Student: The target is the bacterial protein KikA: MKKLLIPLIAAGSLLYLPASHAEDPCKVIMCMAGKLTGDSGGSECNSAEAAFFNIVKKNKHGFLPNHTKDARKAFLNECPDNGEGGSNQSMISQIISKYGKVRL

The starting binder is a nanobody, numbered sequentially along its chain: QVQLQESGGGLVQPGGSLRLSCAASGTTISSHLMGWYRQAPGKERELVASIFSSGITYYAESVEGRFTISRDNVKNTLYLQMNSLKPEDTAMYYCRDLDTGSWGQGTQVTVSS

Predicted structure:
């Protein structure tokens, strides 16, 4: 009888809730990539686009475009990329160049 | 010039299966974010599934567990295996290279009892 032994990487995995966002960063990259050329992927992408644009940095003086861009880029980079920084890095850069400082 | 050619659509009964193919030329799909989209009559085109260059996949909730995206990097061909098909899956299915923005011409899938 085999027993599934999931080696729990207890270090941080149990309480790592720093990624408390509802949307998968990989889904967000895919949906925002479609948006670059005017096609957002329909209703399947509404929440993913909202998750991206809801990342906003501001202080008491207002919107912080550069901090917002950096926060959005950091979120997209949470999508795993085990290989060369291939299309993920290029796609992330394009999304951030066009939408990184956009406030809706 | 990037060309994407879909095939494998057709008429199938509910619960049936189809495998779509997208043969690519003028691009190398193994290094690109690739996707399948669909458009039913009177509806906007919507994302169905995608595969990253790393091999990570994403599926729309309506197809998760039933559809599988894959690729053959030697043949430069993207696939969509569609199982447990429902009438709601009836649409024109399109292959897309999201890095280049290119679209295929589409292949019709019709699920009818």
């Amino acid at each position: 009888m085999k027993k599934l032994l999931i080696p729990l990487i207890a270090a941080g995995s149990l309480l790592y809730l720093p990624a408390s966002h509802a949307e998968d960063p990989c889904k967000v990259i895919m949906c925002m990539a479609g948006k670059l050329t005017g096609d957002s992927g329909g209703s399947e992408c509404n929440s993913a686009e909202a998750a991206f644009f809801n990342i906003v940095k501001k202080n008491k003086h207002g919107f912080l475009p550069n901090h917002t861009k950096d926060a959005r880029k950091a979120f997209l980079n949470e999508c795993p990329d085990n290989g060369e920084g291939g299309s993920n890095q290029s796609m992330i850069s394009q999304i951030i160049s066009k939408y990184g400082k956009v406030r809706l | 010039q990037v060309q994407l050619q879909e095939s494998g659509g057709g008429l199938v009964q509910p619960g049936g299966s189809l495998r779509l193919s997208c043969a690519a030329s003028g691009t190398t799909i193994s290094s690109h974010l690739m996707g399948w989209y669909r458009q039913a009559p009177g509806k906007e085109r919507e994302l169905v599934a995608s595969i990253f260059s790393s091999g990570i996949t994403y599926y729309a909730e309506s197809v998760e567990g039933r559809f599988t995206i894959s690729r053959d990097n030697v043949k430069n061909t993207l696939y969509l295996q569609m199982n447990s098909l429902k009438p709601e899956d009836t649409a024109m299915y399109y292959c897309r290279d999201l890095d280049t923005g290119s679209w295929g011409q589409g292949t019709q899938v019709t699920v009818s009892s």

How does it sit?

Tutor: Its CDR2, CDR3 and framework meet a target helix, with binder Leu47, Ser50 and Tyr58 around target Met30. The framework also contacts the target loop containing Asp39 and Gly41, while CDR2 reaches target Pro80 and Ser87. Every structure and outcome here is computed, not measured. Each step changes the incumbent, the best binder so far.

Student: The first step changes tyrosine 58 to valine in CDR2 and aspartate 99 to isoleucine in CDR3. What happens?

Tutor: Predicted binding is stronger, and both changes carry forward. Tyr58 hydrogen-bonded to target Lys27 and touched Met30; Val58 rests against Cys26 and Lys27. Asp99 only grazed target Met91, whereas Ile99 leans on Ser87. Either change could be responsible.

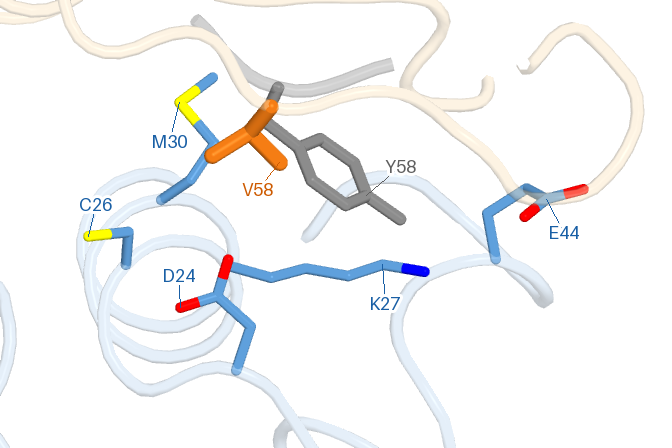
Tyrosine 58 to valine near target Cys26 and Lys27, with the old side chain gray, the new orange and target residues blue. Only one of the repeated predictions is pictured each time, with dashes for its possible hydrogen bonds; the text follows the consensus of the predictions, so the two can differ.

Student: Next, tyrosine 59 to phenylalanine in CDR2 and arginine 96 to glycine in CDR3?

Tutor: The pair lowers predicted affinity. Either ring at 59 just brushes target Lys27. Glycine lacks the side chain for Arg96's hydrogen bonds to target Thr37 and the Asp39 backbone, a possible but unisolated cause.

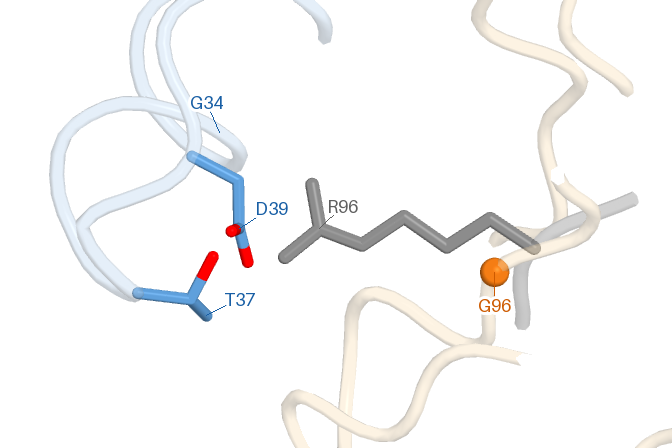
Arginine 96 to glycine near target Thr37 and Asp39.

Student: What about serine 50 to asparagine in CDR2, with leucine 98 to isoleucine in CDR3?

Tutor: Predicted binding is far weaker, with no reliable placement of the binder. Both original residues touched target Met30, and Leu98 also met Ala33. The fit there may be sensitive to shape.

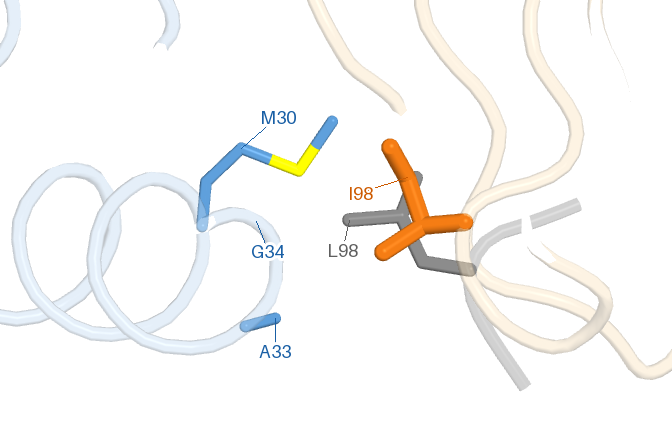
Leucine 98 to isoleucine, with target Met30 and Ala33.

Student: And serine 54 to asparagine in CDR2, with arginine 96 to asparagine?

Tutor: Predicted affinity is about the same, so the incumbent stays. Ser54 hydrogen-bonded to target Asp81; Asn54 bonds to the Pro80 backbone instead. Asn96 makes no lasting contact, so Arg96's bonds appear dispensable here, unless the other change compensates.

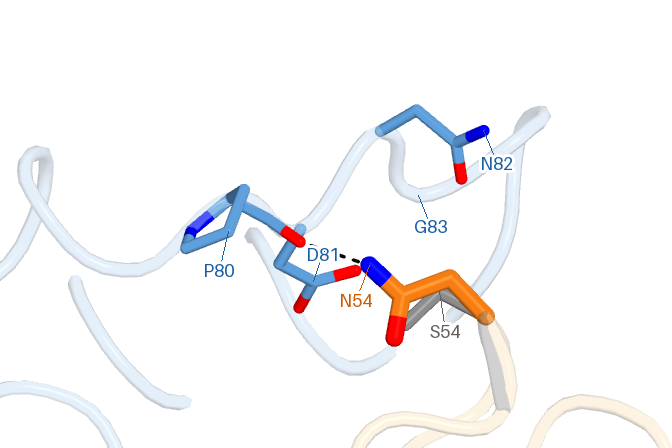
Serine 54 to asparagine beside target Pro80 and Asp81.

Student: Now serine 30 to arginine in CDR1 and valine 58 to arginine?

Tutor: Predicted binding is much stronger, making this the incumbent. Arg58 keeps valine's contact with target Cys26 and trades Lys27 for a salt bridge to Asp24. Arg30 only skims target Glu84, where serine had no stable contact, and binder Ser31 gains a hydrogen bond to that glutamate's backbone. Pairing opposite charges at 58 is the likelier explanation, though the changes come together.

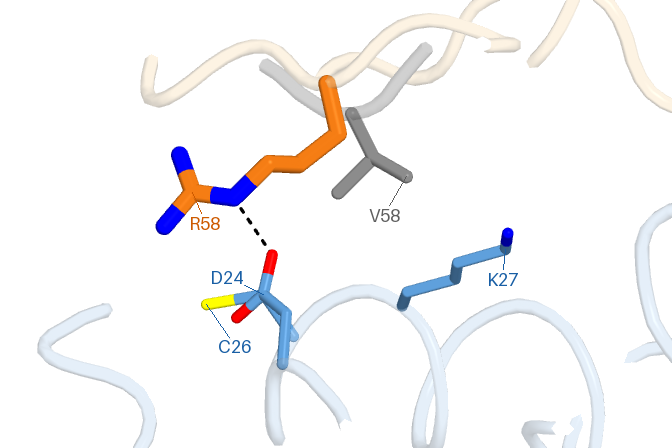
Valine 58 to arginine near target Asp24 and Cys26.

Student: What does serine 50 to tryptophan do alone?

Tutor: Predicted affinity is sharply lower. Tryptophan keeps the contact with target Met30 and adds Lys27, but binder Ser31 and Arg96 lose hydrogen bonds to the target backbone. The bulky ring probably disturbs how the binder sits.

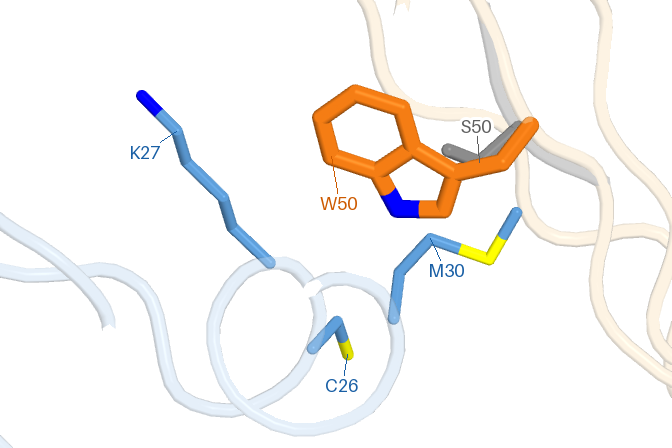
Serine 50 to tryptophan beside target Lys27 and Met30.

Student: Then phenylalanine 52 to isoleucine in CDR2, with leucine 98 to valine?

Tutor: Together they make predicted binding far weaker. Phe52 spanned target Cys26, Ile29 and Asp81; isoleucine reaches just Cys26 and Met30. Val98 retains leucine's partners, target Met30 and Ala33. Smaller, branched side chains may fill these spaces less well.

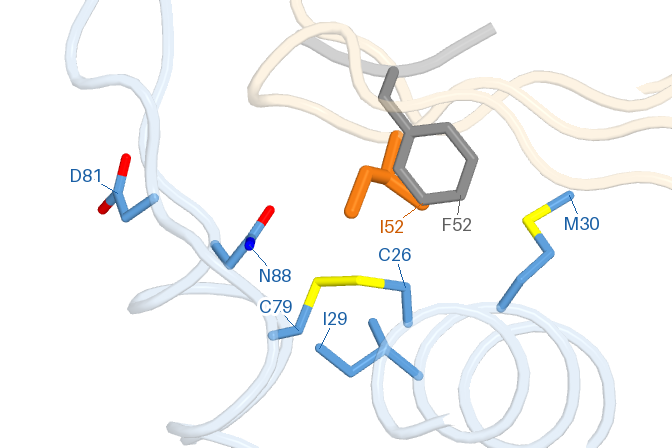
Phenylalanine 52 to isoleucine among target Cys26, Ile29, Met30 and Asp81.

Student: How about leucine 33 to methionine in CDR1 and arginine 58 to glutamine?

Tutor: Much lower predicted affinity follows. Binder Met33 extends beyond leucine's partner, target Met30, to Ile29, Asn88 and Met91. Neutral Gln58 hydrogen-bonds to target Asp24 and the Lys27 backbone but cannot form the salt bridge. That loss may outweigh the added contacts, or methionine may itself fit poorly.

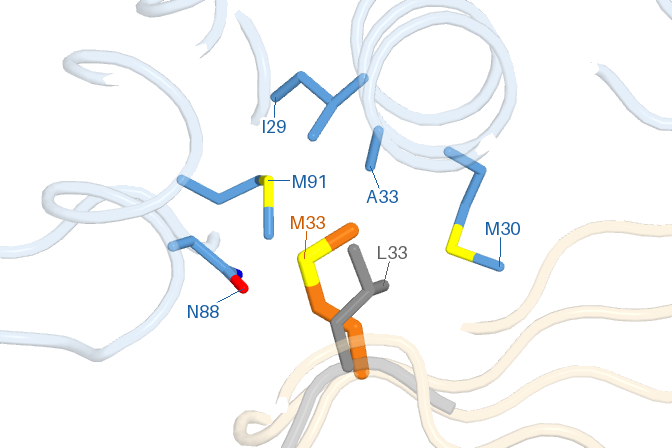
Leucine 33 to methionine near target Ile29, Met30, Asn88 and Met91.

Student: And phenylalanine 52 to tryptophan?

Tutor: Predicted binding becomes far weaker, and the complex has no dependable arrangement. The space phenylalanine occupies between target Cys26, Ile29 and Asp81 may not accept a larger ring.

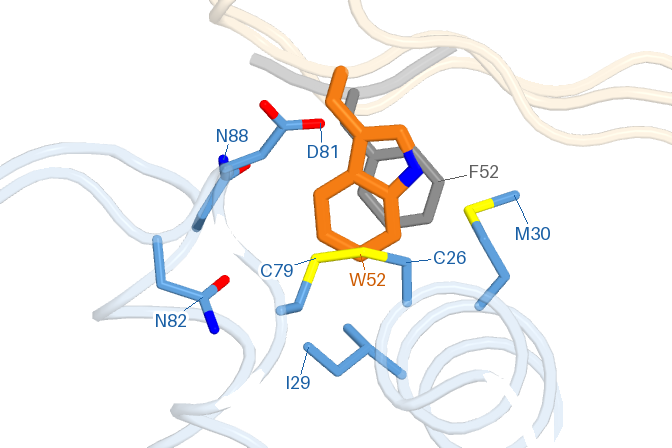
Phenylalanine 52 to tryptophan, with target Cys26, Ile29 and Asp81.

Student: What of serine 54 to asparagine with isoleucine 56 to glycine, both in CDR2?

Tutor: Predicted affinity hardly moves, and neither is kept. Asn54 hydrogen-bonds to target Asp81, as serine did, and to the Pro80 backbone. Glycine gives up most of isoleucine's contact with those residues, while binder Arg58 gains a salt bridge to Asp81. Gains and losses may cancel.

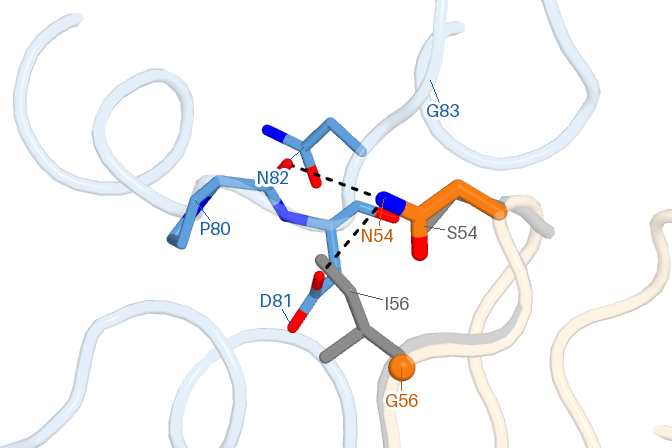
Serine 54 to asparagine and isoleucine 56 to glycine beside target Pro80 and Asp81.

Student: Next comes arginine 30 to serine with arginine 58 to leucine. The result?

Tutor: Predicted binding is much weaker. Ser30 loses a faint contact with target Glu84. Leu58 lies against target Cys26 and Lys27, as valine did, with no charge to offer Asp24. This again suggests the salt bridge matters, without separating the two arginines.

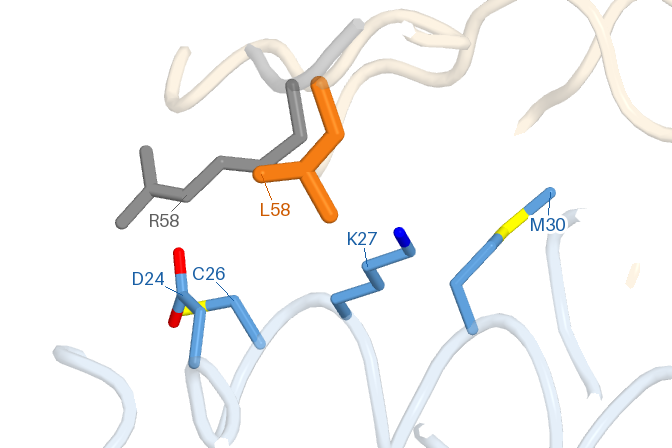
Arginine 58 to leucine near target Asp24, Cys26 and Lys27.

Student: And serine 50 to phenylalanine with arginine 58 to methionine?

Tutor: These give far lower predicted affinity. Met58 touches target Asp24, Cys26, Lys27 and Met30, but has no salt bridge. Phe50 meets target Met30 as serine did, while binder Leu33 and Tyr37 lose their contact with it. Both crowding and lost charge are plausible causes.

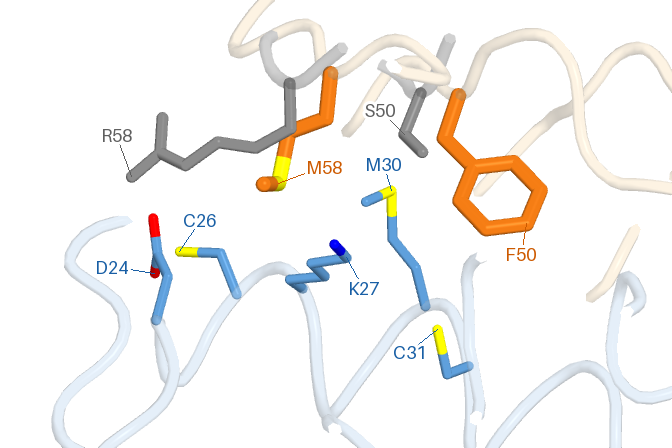
Serine 50 to phenylalanine and arginine 58 to methionine near target Asp24 and Met30.

Student: Suppose we combine serine 54 to asparagine with isoleucine 99 to aspartate?

Tutor: Predicted binding is far weaker. Asn54 exchanges serine's hydrogen bonds to target Asp81 for one to the Pro80 backbone. Asp99 loses isoleucine's contact with target Ser87 and scarcely reaches Met91. Since Asn54 appears in two neutral steps, suspicion falls on aspartate, whose charge may suit this spot poorly.

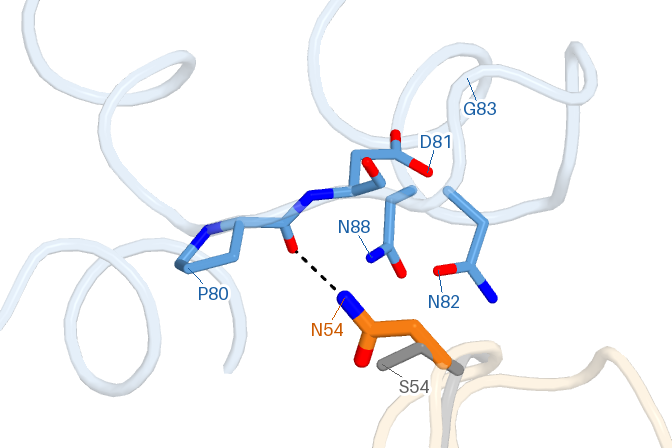
Serine 54 to asparagine near target Pro80, Asp81 and Asn82.

Student: What about serine 31 to phenylalanine in CDR1, with arginine 96 to asparagine?

Tutor: Predicted affinity is lower. Phe31 rests against target Glu84 and Gly85 but loses serine's hydrogen bond to the Glu84 backbone. Asn96 drops arginine's bonds to target Gly34, Thr37 and Asp39. An earlier pair including Asn96 is neutral, so the cost may lie at 31, though the incumbent now differs.

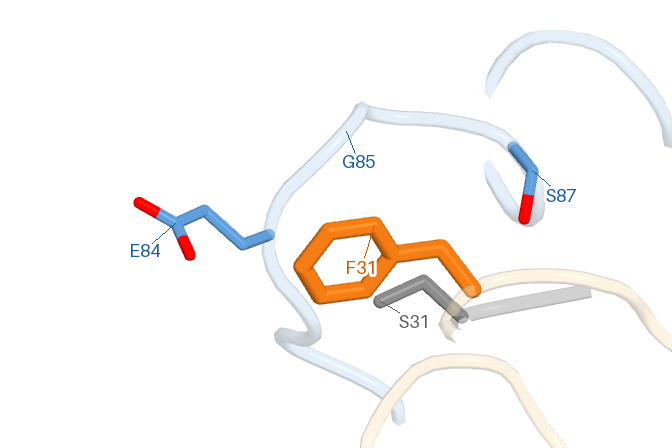
Serine 31 to phenylalanine beside target Glu84, Gly85 and Ser87.

Student: And serine 53 to phenylalanine in CDR2?

Tutor: This makes predicted binding stronger, and it joins the incumbent. Serine's side-chain hydrogen bond to target Asp81 goes, but the backbone bond stays, and the ring lies across Asp81, Gly83 and Ser87. Binder Leu33 also gains contact with target Met91. Covering more surface apparently outweighs the lost bonds, including those from binder Ser31.

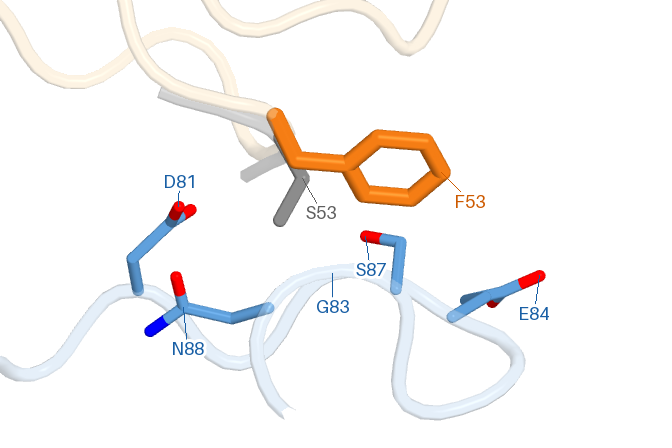
Serine 53 to phenylalanine near target Asp81, Gly83 and Ser87.

Student: What does leucine 98 to valine do by itself?

Tutor: It lowers predicted affinity. Valine still touches target Met30 and Ala33, so its partners alone do not explain the result. Binder Arg45 loses its salt bridge to target Asp39, and binder Leu33 leaves target Met91, perhaps because the shorter side chain shifts the fit.

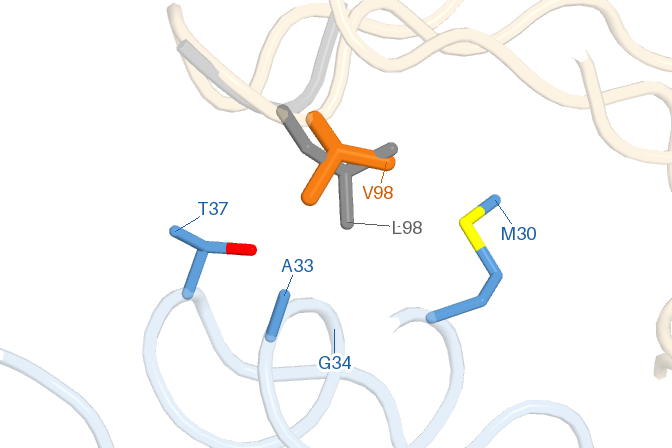
Leucine 98 to valine beside target Met30 and Ala33.

Student: Then phenylalanine 53 to tyrosine with serine 54 to threonine?

Tutor: Predicted binding is weaker. Thr54 keeps serine's contacts with target Asp81. Tyr53 retains the backbone bond and target Gly83, but its ring moves from Asp81 and Ser87 to Gly86 and Asn88. The extra hydroxyl may displace it, though threonine could contribute.

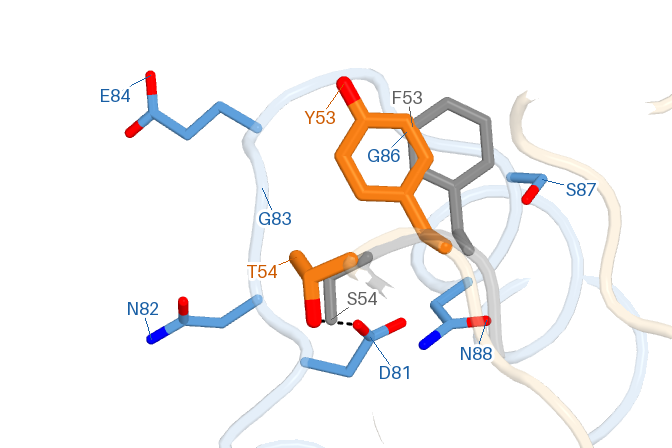
Phenylalanine 53 to tyrosine and serine 54 to threonine near target Asp81, Gly83 and Asn88.

Student: And leucine 98 to arginine?

Tutor: Predicted affinity is far lower, and no trustworthy binding position emerges. Leucine sat against target Met30 and Ala33, a nonpolar patch that probably cannot accommodate a long, charged side chain.

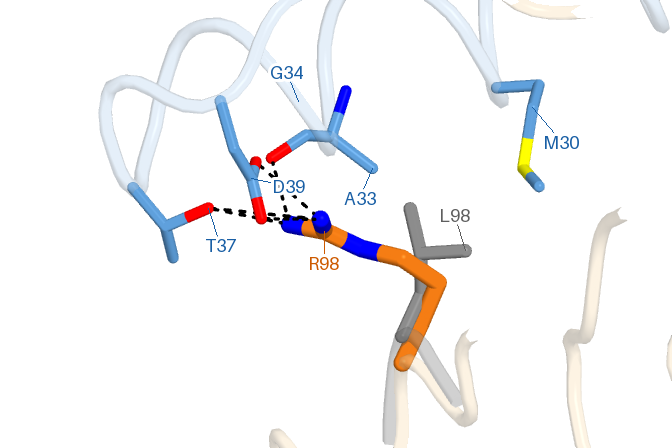
Leucine 98 to arginine, with target Met30 and Ala33.

Student: Which design comes out best overall?

Tutor: The one carrying Arg30, Phe53, Arg58 and Ile99. Its predicted binding is far stronger than the start's, and its interface is modelled with confidence: QVQLQESGGGLVQPGGSLRLSCAASGTTIRSHLMGWYRQAPGKERELVASIFFSGITRYAESVEGRFTISRDNVKNTLYLQMNSLKPEDTAMYYCRDLITGSWGQGTQVTVSS

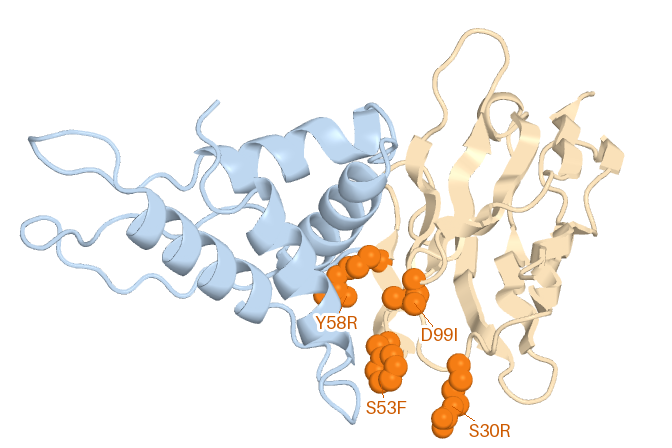
The final complex, with the target pale blue, the binder pale orange and side chains differing from the start as orange spheres.

Student: So what does this target want from a binder?

Tutor: The predictions favor a close, largely nonpolar fit around target Met30, from binder Leu33, Tyr37, Leu47, Phe52 and Leu98, with a small serine at 50. At the edges they favor arginine at 58 facing target Asp24, phenylalanine at 53 over target Asp81, Gly83 and Ser87, and a hydrogen-bonding residue such as serine at 54. Binder Arg45 and Arg96 contact the region around target Asp39, although the need for Arg96 is uncertain. Arg30 and Ile99 arrive with other changes and make no clear contact in the final model.

The predictions argue against tryptophan at 50 or 52, and valine or arginine at 98. From paired changes, they also caution against other enlargements at 50, isoleucine at 52 or 98, an uncharged residue at 58 and aspartate at 99.